User: What surface does this 68-residue minibinder cover on its target, a bacterial 1,4-alpha-glucan branching enzyme?

Target sequence: MTSLSKKTKDHEEIKNWAEQRDGKPAQVANTSAKKETGILRIDFPPYDPEKLEEISWDDFFKKFDAENLVFLYQDETSEGGTSYFNKFIYEEDDE

Starting binder: SRERRLMLRLLRMFIGRLRRMKRKGASKEEIRRFHNAAIMILNDSLDDPEDFDYAADRAFAVYEEAMR

Reply: It covers several strands and their neighbouring loops, where prolines and aromatic rings lie among charged and polar side chains. All structures and outcomes here are computed, with no experimental confirmation.

User: Would the binder bind better or worse with leucine in place of Arg32?

Reply: Better, by prediction, so this becomes the working design. In helix 2, arginine rests against target Pro46 and hydrogen-bonds to the Tyr47 backbone. Leucine gives up that bond and lies against target Pro46 and Asp48, suggesting that a compact nonpolar group suits this loop.

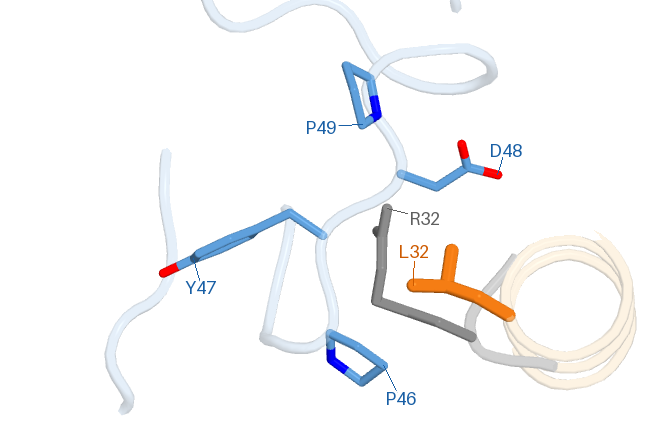
Leucine (orange) in place of Arg32 (gray), with target Pro46, Tyr47 and Asp48 in blue. The close-ups each come from a single predicted structure, whose polar contacts are dashed; the discussion ignores those that don't recur across predictions.

User: Is the variant with tyrosine in place of Asn36 predicted to be the better binder?

Reply: No, predicted worse. This helix 2 asparagine hydrogen-bonds to the backbone of target Pro46. Tyrosine bonds to target Asp43 instead and spreads along the loop, while binder His35 loses target Pro46 and binder Phe52 loses target Tyr84. Its bulk may disturb the surrounding fit.

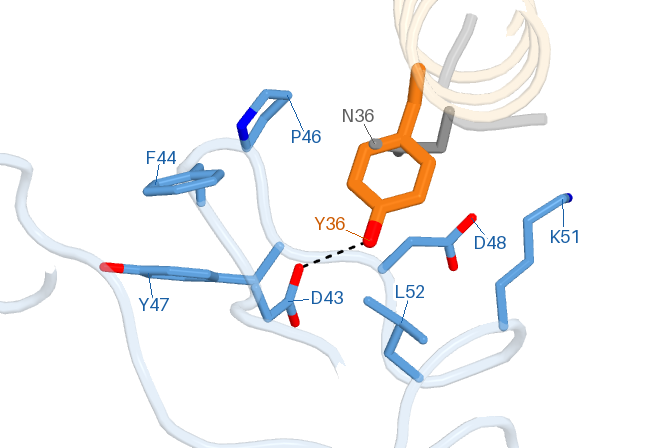
Tyrosine in place of Asn36, with target Asp43, Pro46, Tyr47, Asp48 and Lys51.

User: What affinity change is expected with histidine in place of Asp53?

Reply: A decrease. From helix 3, both residues touch target Thr77 and hydrogen-bond to Ser83. Histidine adds target Phe85, but binder His35 and Tyr63 lose target Pro46, so accommodating the ring may shift the binder.

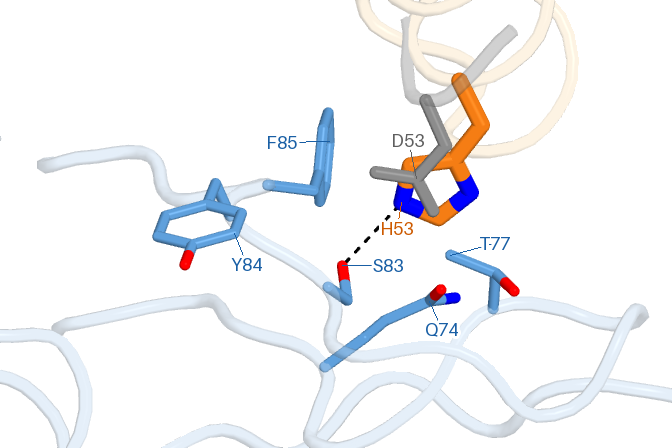
Histidine in place of Asp53, with target Thr77, Ser83 and Phe85.

User: Compared with the working design, does methionine in place of Phe52 improve binding?

Reply: No, predicted binding declines sharply. The helix 3 phenylalanine sits against target Tyr84 and Phe85, whereas the variant cannot be placed reliably. A flexible chain may support those rings poorly, though that is uncertain.

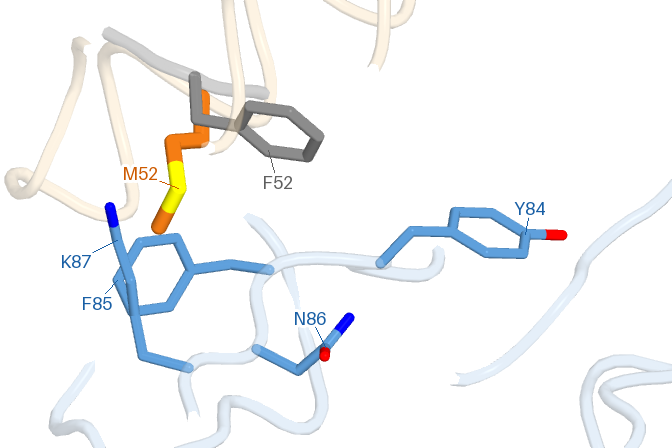
Methionine in place of Phe52, overlaid on the earlier design's pose beside target Tyr84 and Phe85.

User: Would the binder bind better or worse with serine in place of Met40?

Reply: Worse, the prediction suggests. Methionine in helix 2 only grazes target Arg41 and Lys51, and serine makes no lasting contact. Such light contacts explain little, although methionine may fill space that serine leaves empty.

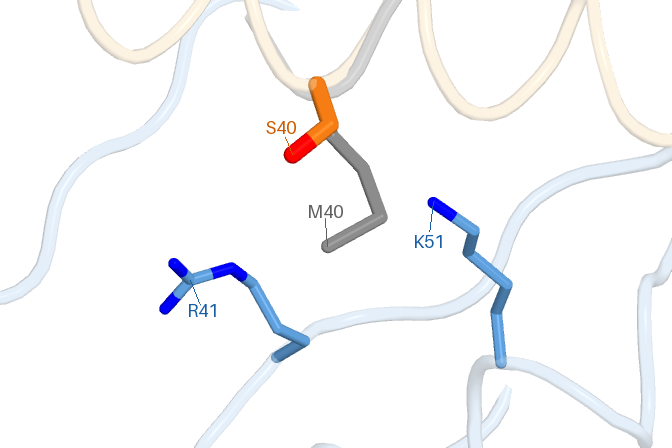
Serine in place of Met40, with target Arg41 and Lys51.

User: Is tyrosine in place of Ala56 predicted to make a better binder?

Reply: Yes, predicted far better, and the mutation joins the working design. Alanine in helix 3 has no stable target contact, while tyrosine reaches target Tyr84. The added ring probably buries more of that aromatic patch.

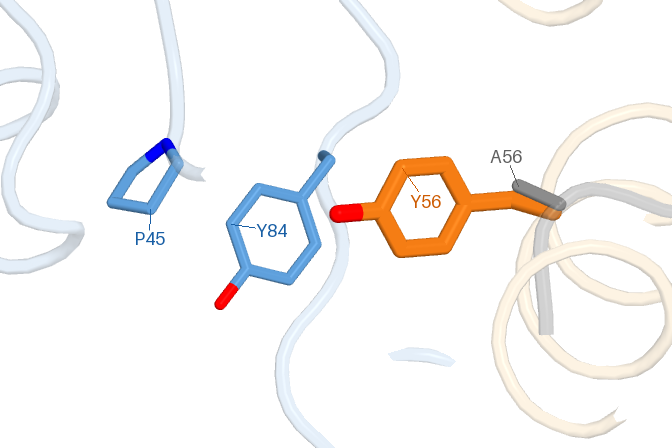
Tyrosine in place of Ala56, with target Pro45 and Tyr84.

User: What is the expected affinity change with glutamate in place of Ala37?

Reply: None to speak of, so alanine stays. A glancing contact from helix 2 to target Lys51 becomes a salt bridge, whose benefit may be offset by taking the charges out of water.

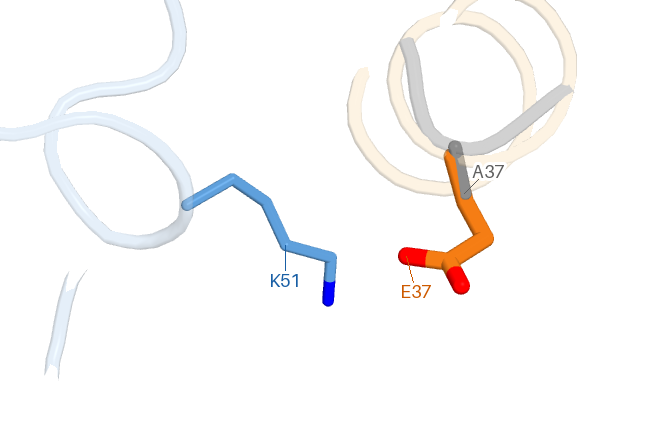
Glutamate in place of Ala37, with target Lys51.

User: Does serine in place of binder Asp48 improve on the working design?

Reply: No, predicted binding is on a par. Either residue in this binder loop merely brushes target Phe85, so the side chain seems to contribute little.

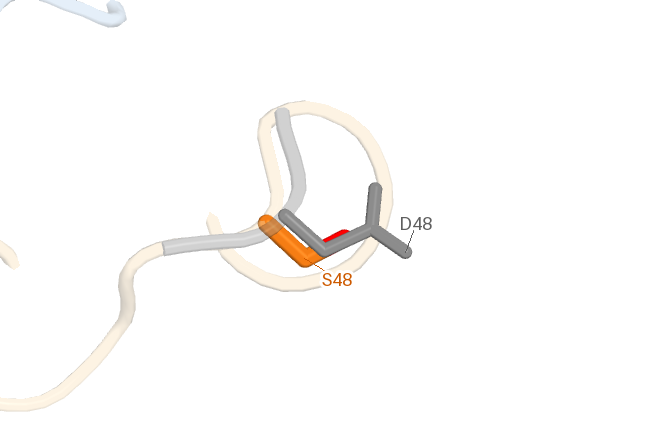
Serine in place of binder Asp48, with no target residue near enough to draw.

User: Would the binder fare better or worse with tyrosine in place of Leu32?

Reply: Far worse, as modelled. Tyrosine keeps target Pro46, trades packing against Asp48 for Tyr47, and hydrogen-bonds to the loop's backbone. These contacts do not explain the drop, but arginine also bonds to that backbone and trails leucine, so fit may matter more here.

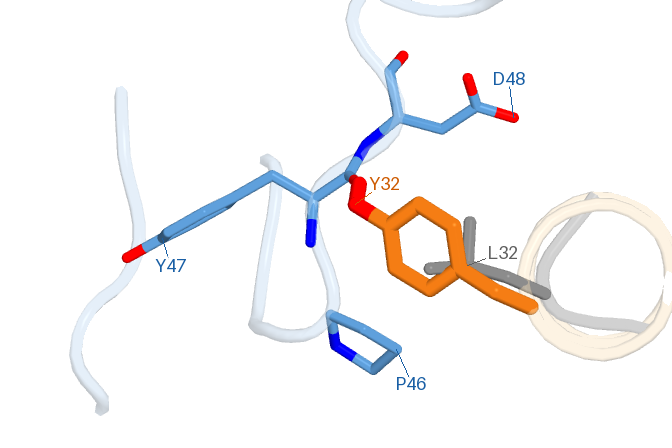
Tyrosine in place of Leu32, with target Pro46, Tyr47 and Asp48.

User: Is the variant with serine in place of Asp53 predicted to bind better?

Reply: No, predicted comparable, and aspartate remains. Serine retains target Thr77 and the hydrogen bond to Ser83, while binder Glu50 takes over bonding to target Gln74. Given the histidine result, a small polar residue appears to fit best.

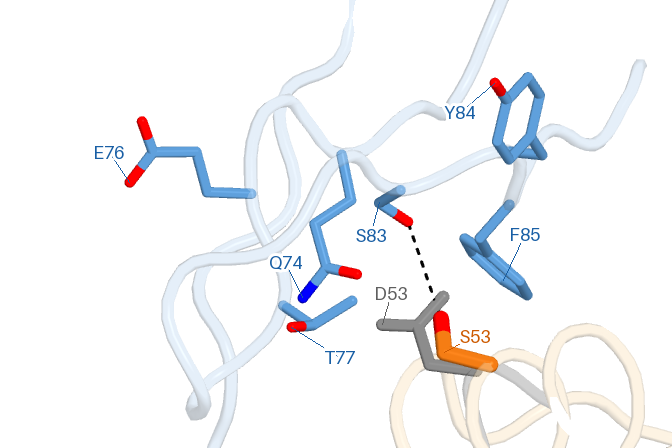
Serine in place of Asp53, with target Gln74, Thr77 and Ser83.

User: How is affinity expected to change with tyrosine in place of Asn43?

Reply: An increase is expected, and the mutation is carried forward. Tyrosine preserves this helix 2 position's backbone-mediated hydrogen bonds with target Asn86 and Lys87. It adds bonding to Asn86 and lies against both residues and target Arg41, while binder Phe60 meets target Pro46. Extra packing with the bonds intact plausibly explains the gain.

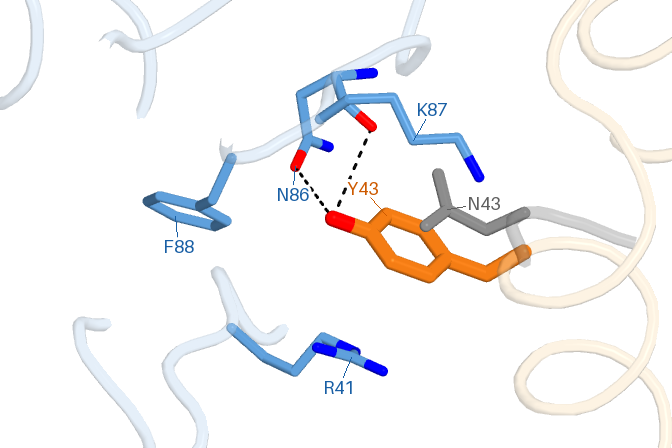
Tyrosine in place of Asn43, with target Arg41, Asn86 and Lys87.

User: Against the working design, does leucine in place of Ala37 strengthen binding?

Reply: No, computed binding is level. Leucine meets target Lys51 more fully than alanine does, but as with glutamate, engaging that lysine seems to bring little.

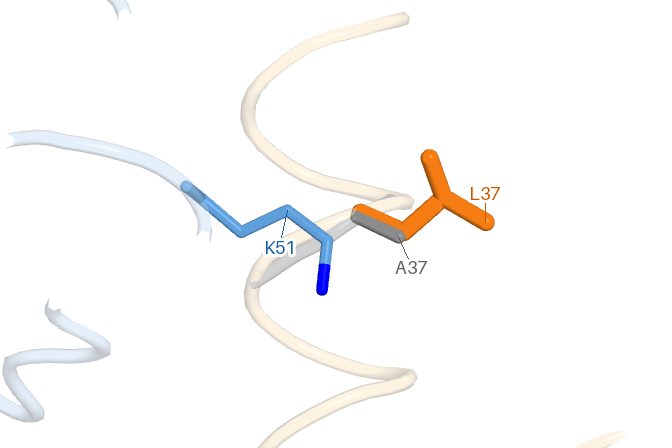
Leucine in place of Ala37, with target Lys51.

User: Would the binder bind better or worse with tyrosine in place of Phe52?

Reply: Neither, it is predicted to be similar. Both rings nestle against target Tyr84 and Phe85, and the hydroxyl finds no target partner.

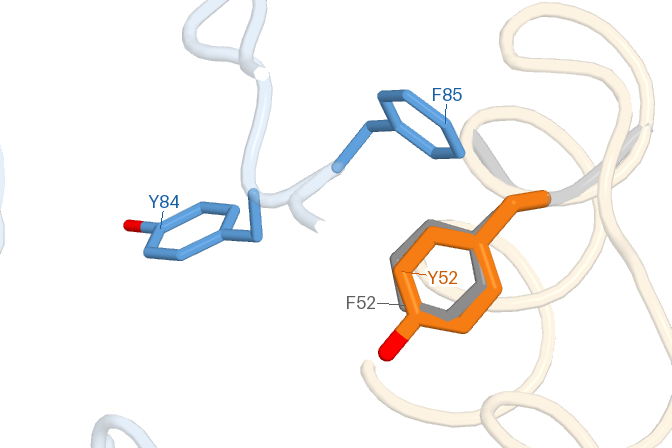
Tyrosine in place of Phe52, with target Tyr84 and Phe85.

User: Is a better binder predicted with valine in place of Asp57?

Reply: No, a comparable one is predicted. Aspartate in helix 3 skims target Thr77 and valine has no persistent contact, consistent with a peripheral position.

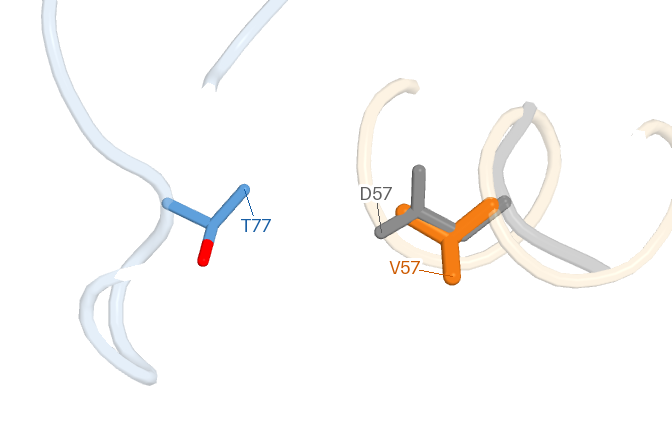
Valine in place of Asp57, with target Thr77.

User: What is the expected effect on affinity of tyrosine in place of Asp44?

Reply: A decrease. The salt bridge from helix 2 to target Arg41 gives way to a hydrogen bond and packing, and binder Tyr43 loses its contact with that arginine. Both losses may contribute.

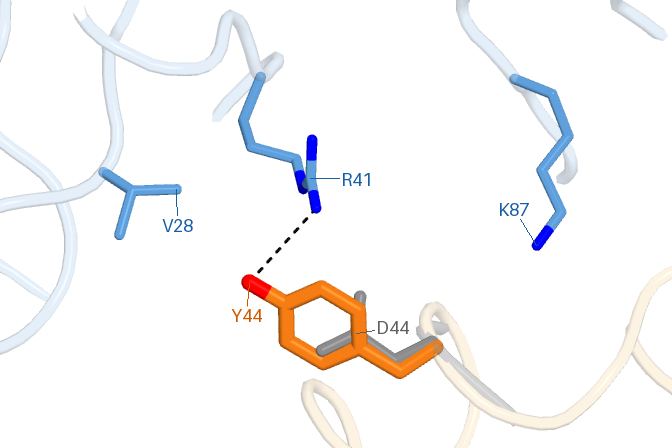
Tyrosine in place of Asp44, with target Val28, Arg41 and Lys87.

User: Does leucine in place of Phe52 improve binding over the working design?

Reply: No, modelled binding is about equal. Leucine keeps target Phe85 but loses Tyr84, whose backbone now bonds to binder Asp53. A ring seems dispensable, although methionine's poor result comes from a design without binder Tyr56 and Tyr43, so the two substitutions are not directly comparable.

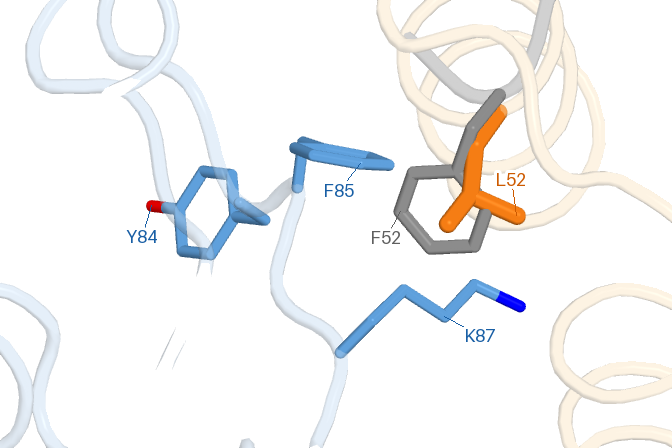
Leucine in place of Phe52, with target Tyr84, Phe85 and Lys87.

User: Which design ranks highest, and what does this target want?

Reply: The best combines leucine in place of Arg32, tyrosine in place of Asn43 and tyrosine in place of Ala56. It is predicted to bind far better than the start.

Its sequence: SRERRLMLRLLRMFIGRLRRMKRKGASKEEILRFHNAAIMILYDSLDDPEDFDYAYDRAFAVYEEAMR

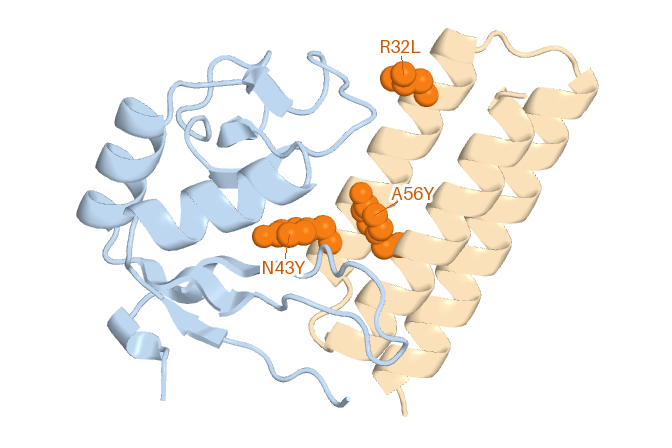
The whole complex, with the target pale blue, the binder pale orange and the mutated side chains as orange spheres.

The predictions favor Leu32 and Asn36 on the binder against the target's Pro46 loop, with Met40 retained nearby. Along the strands, they favor binder Tyr43 against target Arg41, Asn86 and Lys87, and an acidic residue at binder position 44 to pair with that arginine. Around target Tyr84 and Phe85, they favor binder Tyr56, a ring or leucine at 52, and a small polar residue at 53.

The mutations at binder positions 37, 48 and 57 make little predicted difference. The predictions argue against tyrosine at 32, 36 or 44, serine at 40, histidine at 53 and, at least without the added tyrosines, methionine at 52.